Target, a NIPSNAP domain-containing protein from an unclassified Treponema (possibly one domain of it): MVYLIRNVRVTGDWEKMESAAGDFVKHWAKQPQARSVEAWGNIAGPQDAYRFVAKFDSLADEEKFSLGLMEDKGYWEVMTRFIEVFSLEDDELVRTMD

Starting nanobody, numbered sequentially along the chain: QVQLQESGGGTVQPGGSLKLSCSAAPERPLRYPEVGWFRQAPGQEREFVAGIIWKIDKTYYADSVKGRFTISRDNAMNAVYLQMNSVKAEDTAVYYCAASRHGTKTTKPRLYSYWGQGTQVTVSS

All structures and outcomes here are computed predictions, and none comes from a laboratory measurement.

## Mutant 1: Lys58Arg

Lys58Arg, in the binder's CDR2, leaves predicted binding about the same. Lysine only grazes the target's Ile83 and Glu84, and arginine, also positive, adds just a glancing touch on Thr80. The starting design remains the parent.

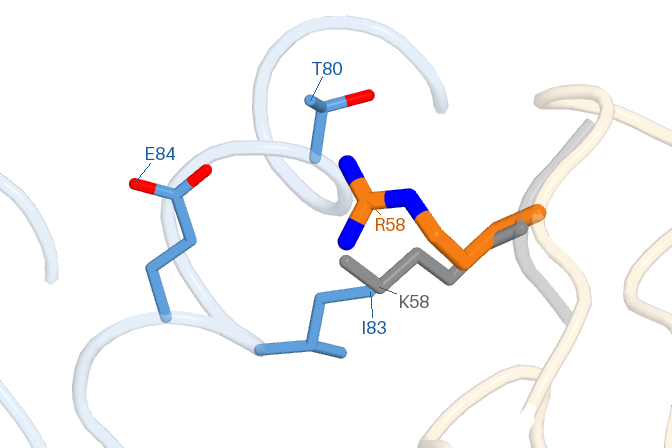
Lys58Arg near target Thr80, Ile83 and Glu84, with the old side chain gray, the new one orange and target residues blue. In every panel, a dashed line is a polar contact in that particular model; a bond that most other predictions lack is treated as absent in the text.

## Mutant 2: Gly103Arg

Gly103Arg, in CDR3, is far inferior by the score. Glycine lightly touches the target's Trp76, Met79 and Ile83, whereas the mutant has no reliable pose. A long, charged side chain probably cannot fit against this nonpolar patch, and glycine stays.

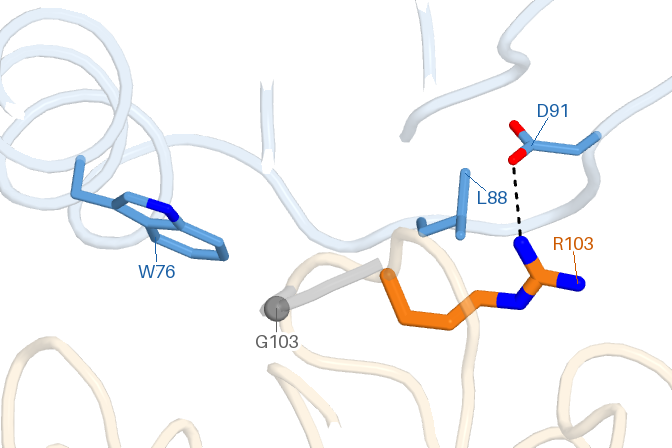
Gly103Arg with target Trp76, Leu88 and Asp91.

## Mutant 3: Arg101Lys

With Arg101Lys, also in CDR3, predicted binding is stronger. Arginine brushes the target's Ser66, Met70 and Trp76, while lysine brushes only Met70. These faint contacts do not explain the gain, though a slimmer side chain may be easier to accommodate. This mutant becomes the parent.

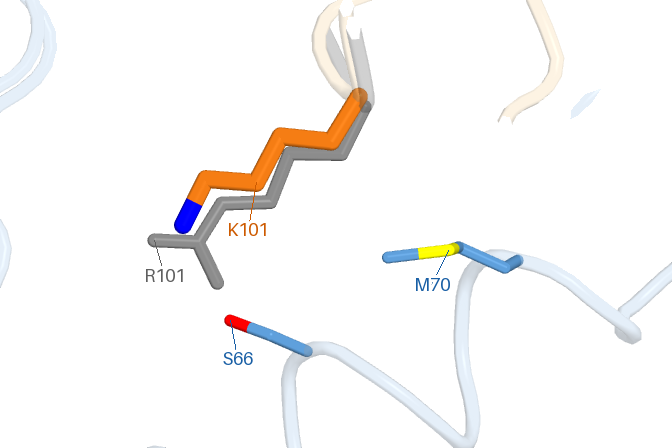
Arg101Lys beside target Ser66 and Met70.

## Mutant 4: Lys55Leu

Lys55Leu, in CDR2, makes predicted binding much weaker. The lysine hydrogen-bonds to the backbone of target Met70, forms a salt bridge with Glu71 and lies against Trp76. Leucine can supply neither polar interaction, which likely explains why no convincing pose emerges. Lysine is retained.

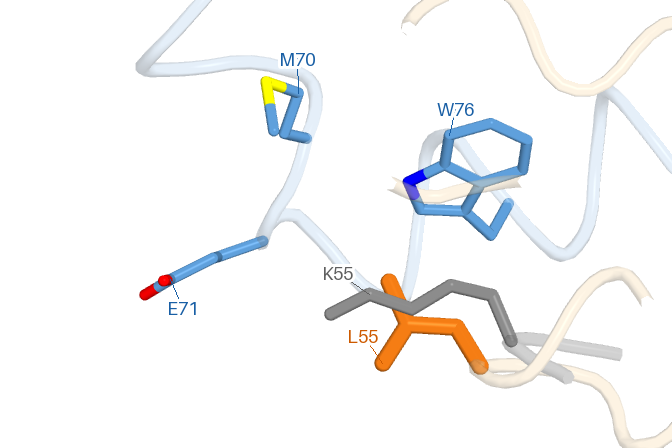
Lys55Leu with target Met70, Glu71 and Trp76.

## Mutant 5: Thr104Met

The CDR3 replacement Thr104Met is superior by the score. Threonine reaches only the target's Leu88, but methionine also packs against Arg6, Met79, Phe82, Ile83 and Phe86. Its long, flexible side chain appears to fill a largely hydrophobic pocket between helix and strands.

Elsewhere, binder Pro33 gains contact with target Met70, and binder Lys58 and Lys101 form salt bridges with target Glu84 and Glu62, respectively. Met104 is carried forward.

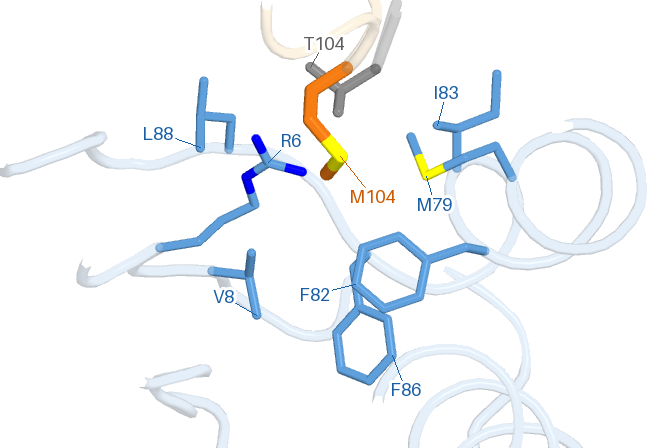
Thr104Met among target Arg6, Val8, Met79, Phe82, Ile83, Phe86 and Leu88.

## Mutant 6: Arg110Asn

By the score, Arg110Asn in CDR3 is level with the parent. Arginine hydrogen-bonds to the backbone of target Glu89 and pairs with Asp90, while asparagine holds no lasting contact. Binder Lys108 also loses its salt bridge to target Glu89. These links seem to contribute little, perhaps because water competes for them. The parent is unchanged.

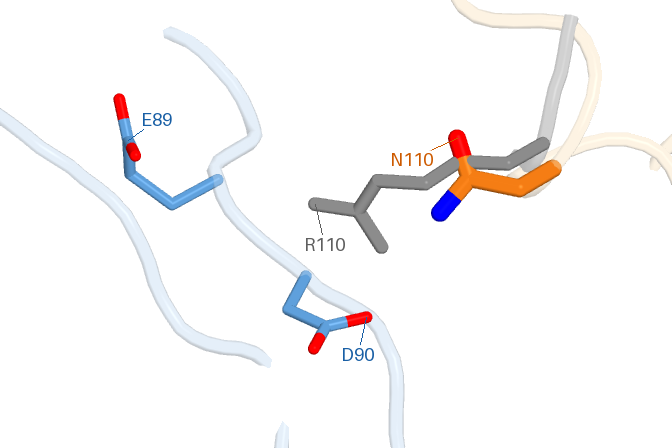
Arg110Asn near target Glu89 and Asp90.

## Mutant 7: Met104Ser

Predicted binding is much weaker with Met104Ser. Of methionine's partners on the target, the small, polar serine keeps only Leu88, presumably leaving the pocket empty. Binder Ile56 and Lys58 gain packing on target Ile83, but the salt bridges from binder Lys58 and Lys101 disappear. Methionine stays.

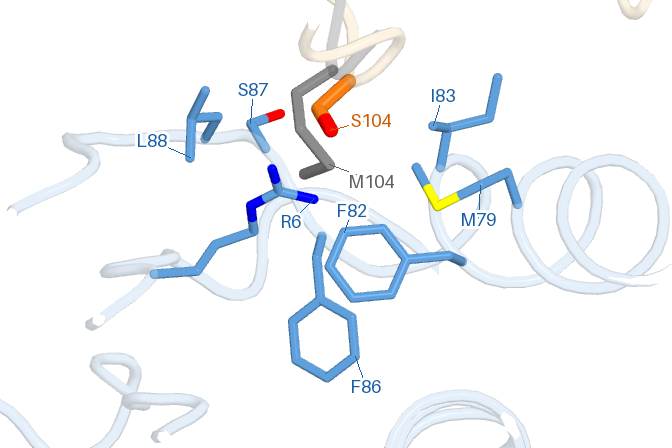
Met104Ser with target Arg6, Met79, Phe82, Ile83, Phe86, Ser87 and Leu88.

## Mutant 8: Pro33Met

In CDR1, Pro33Met is far inferior by the score. Proline rests on the target's Met70 and Trp76, whereas methionine finds no steady partner. Binder Tyr32 and Ile53 gain contacts, but Lys55 loses its hydrogen bond and Lys101 its salt bridge. The rigid ring may help position the loops, and the parent keeps it.

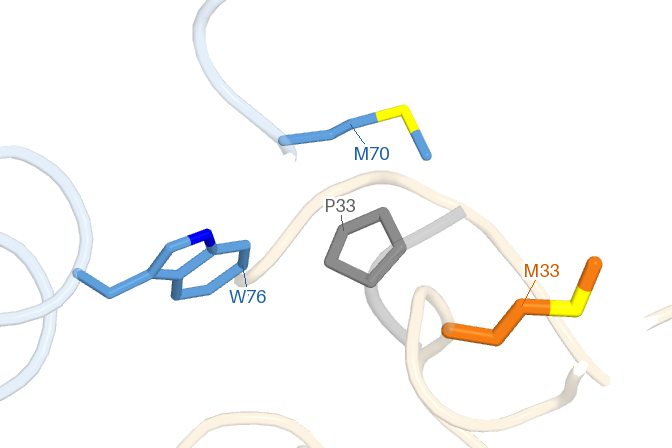
Pro33Met beside target Met70 and Trp76.

## Mutant 9: His102Leu

His102Leu, in CDR3, gives stronger predicted binding. Histidine packs on the target's Leu88, while leucine lies against Asp91. Binder Ile56, Lys101 and Thr106 gain packing on target Ile83, Ser66 and Leu88, respectively.

In exchange, binder Lys108 loses its salt bridge and Arg110 its hydrogen bond to target Glu89, and binder Leu111 leaves target Leu88. Leucine against aspartate is no obvious chemical match, so the benefit may come from how the loop settles. This mutant is the new parent.

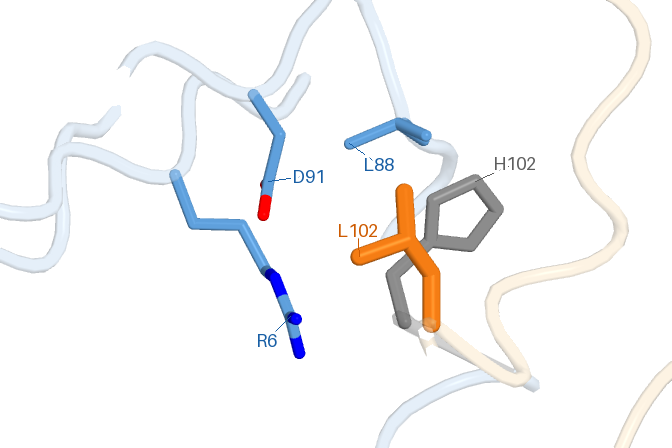
His102Leu with target Arg6, Leu88 and Asp91.

## Mutant 10: Ile56Gln

The score rates Ile56Gln, in CDR2, far inferior. Isoleucine packs on the target's Trp76 and Ile83, while glutamine instead hydrogen-bonds to Thr80 and the Trp76 backbone. Binder Lys55, Lys58 and Lys105 each lose an interaction too. New hydrogen bonds apparently cannot make up for lost hydrophobic packing here, and isoleucine remains.

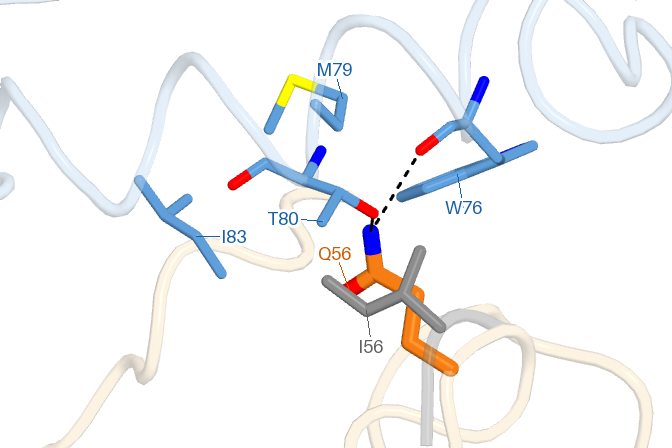
Ile56Gln with target Trp76, Met79, Thr80 and Ile83.

## Mutant 11: Pro33Ala

Pro33Ala leaves predicted binding much weaker. Alanine maintains neither of proline's contacts with target Met70 and Trp76. Binder Ile53, Leu102 and Met104 gain interactions, but Lys101 and Lys108 each lose one, and Lys55 again gives up its hydrogen bond. Small size alone does not seem to reproduce proline's fit, so the parent stands.

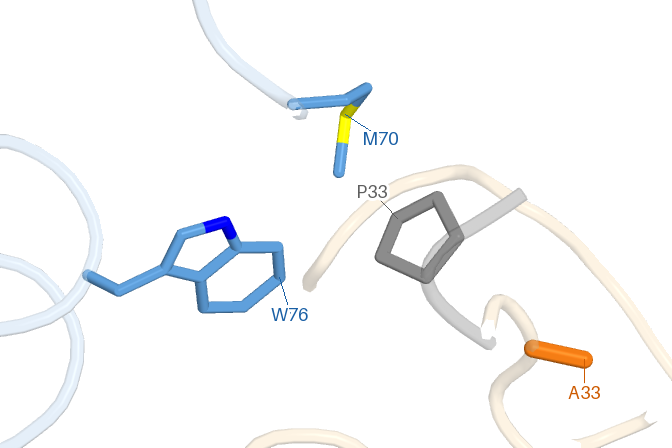
Pro33Ala beside target Met70 and Trp76.

## Mutant 12: Arg110Asn

On the current parent, Arg110Asn makes no appreciable difference to predicted binding. Asparagine drops arginine's salt bridge with target Asp90, and binder Lys108 loses its own bridge to that residue. Charge pairing on this acidic stretch again looks dispensable. The replacement is not adopted.

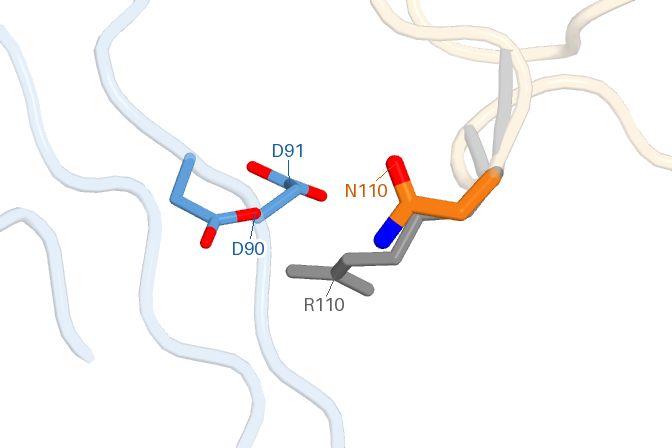
Arg110Asn near target Asp90 and Asp91.

## Mutant 13: Met104Tyr

Met104Tyr is far inferior by the score. Methionine nestles among the target's Arg6, Met79, Phe82, Ile83 and Leu88, but with tyrosine the binder cannot be placed with confidence. The pocket probably cannot accept a broad, rigid ring with a polar tip. Methionine is kept.

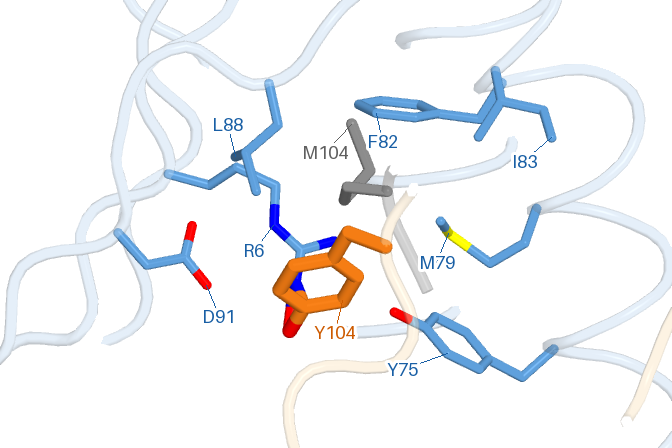
Met104Tyr with target Arg6, Tyr75, Met79, Phe82, Ile83, Leu88 and Asp91.

## Mutant 14: Leu102Lys

With Leu102Lys, predicted binding is weaker. Lysine preserves leucine's packing on target Asp91, adds a salt bridge to it and touches Leu88. Binder Leu111 gains packing, Lys108 switches from target Asp90 to Glu89, and binder Thr106 loses target Leu88. The contacts do not readily explain the decline, though shielding a charge from water may cost more than the bridge returns. Leucine stays.

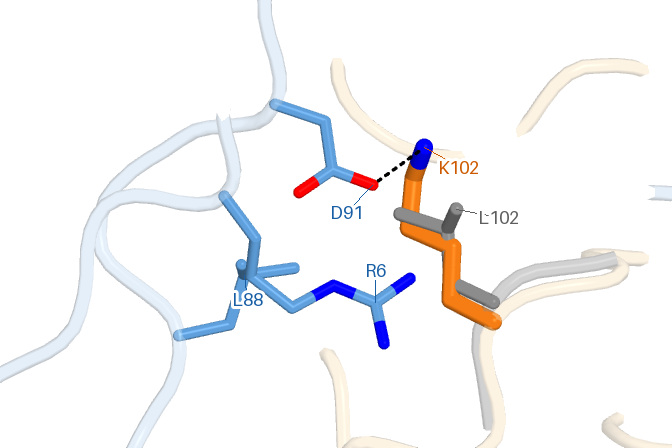
Leu102Lys with target Arg6, Leu88 and Asp91.

## Mutant 15: Pro33Trp

Pro33Trp proves far inferior by the score. Tryptophan retains proline's contact with target Met70 but not with Trp76. Binder Tyr32 and Ile53 gain packing, while Ile56 and Lys105 come off target Ile83. As with methionine and alanine, binder Lys55 loses its hydrogen bond, suggesting that proline's shape supports that interaction. Proline is retained.

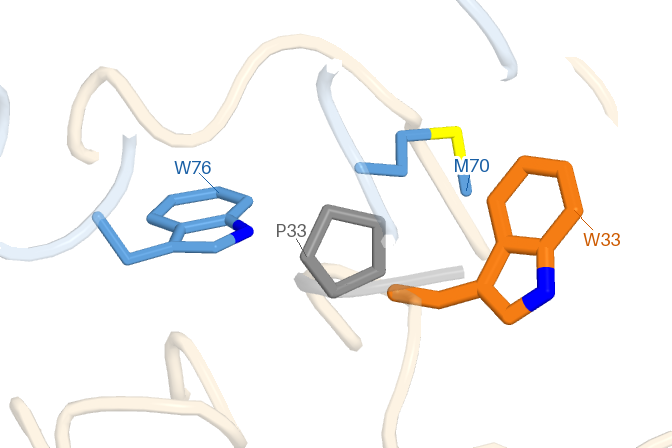
Pro33Trp beside target Met70 and Trp76.

## Mutant 16: Met104Thr

Restoring the original residue with Met104Thr makes predicted binding much weaker. Like serine, threonine touches only the target's Leu88 and seems too short to fill the pocket. Binder Pro33, Lys58 and Lys101 also lose contacts with target Met70, Glu84 and Ser66, respectively. The parent keeps methionine.

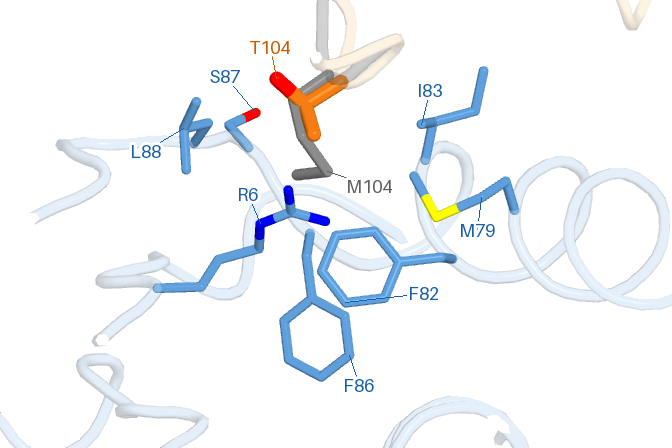
Met104Thr with target Arg6, Met79, Phe82, Ile83, Phe86, Ser87 and Leu88.

## Mutant 17: Ile53Met

Ile53Met, in CDR2, is far inferior by the score. Isoleucine only skims the target's Trp76 and Ile83, whereas methionine packs on Ile83. Binder Leu111 gains contacts too, but Tyr32, Lys58 and Thr106 lose their hold on target Met70, Glu84 and Leu88, respectively. The longer side chain may shift the surrounding loops, and it is not carried forward.

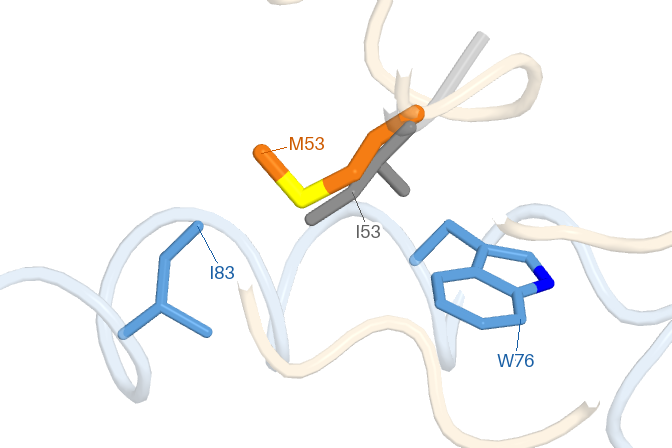
Ile53Met near target Trp76 and Ile83.

## What the target wants

The best design combines Arg101Lys, Thr104Met and His102Leu. Its interface is modelled with confidence, and its predicted binding is far stronger than that of the starting nanobody.

Final sequence: QVQLQESGGGTVQPGGSLKLSCSAAPERPLRYPEVGWFRQAPGQEREFVAGIIWKIDKTYYADSVKGRFTISRDNAMNAVYLQMNSVKAEDTAVYYCAASKLGMKTTKPRLYSYWGQGTQVTVSS

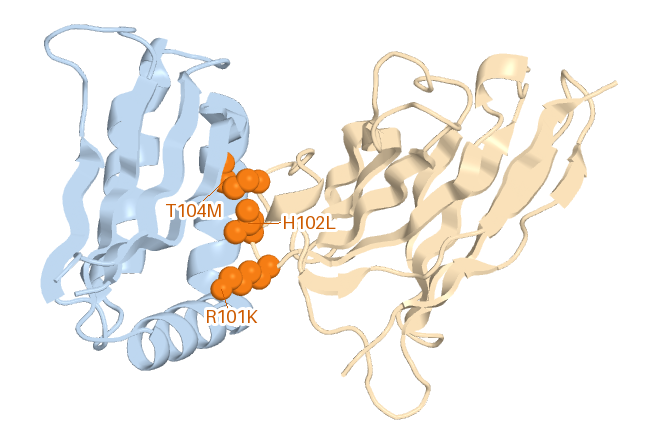
The final complex, with the target pale blue, the binder pale orange and side chains that differ from the start shown as orange spheres.

The predictions favor a long, flexible, nonpolar side chain at binder position 104, where methionine fills the pocket lined by target Arg6, Met79, Phe82, Ile83 and Leu88. Serine and threonine appear too small, and tyrosine too bulky. On the target's helical surface, they favor the binder's compact Pro33 against Met70 and Trp76, hydrophobic Ile56 against Trp76 and Ile83, and positive Lys55 reaching Glu71 and the Met70 backbone.

In CDR3, lysine is preferred to arginine at 101, near target Glu62, and leucine to histidine or lysine at 102. Binder position 58 tolerates arginine and 110 tolerates asparagine, with no predicted gain.

The predictions argue against arginine in place of binder Gly103, methionine in place of Ile53, and any of the tested substitutes for Pro33. They also discourage trading nonpolar side chains for extra polar bonds, since at both 56 and 102 that exchange weakens predicted binding.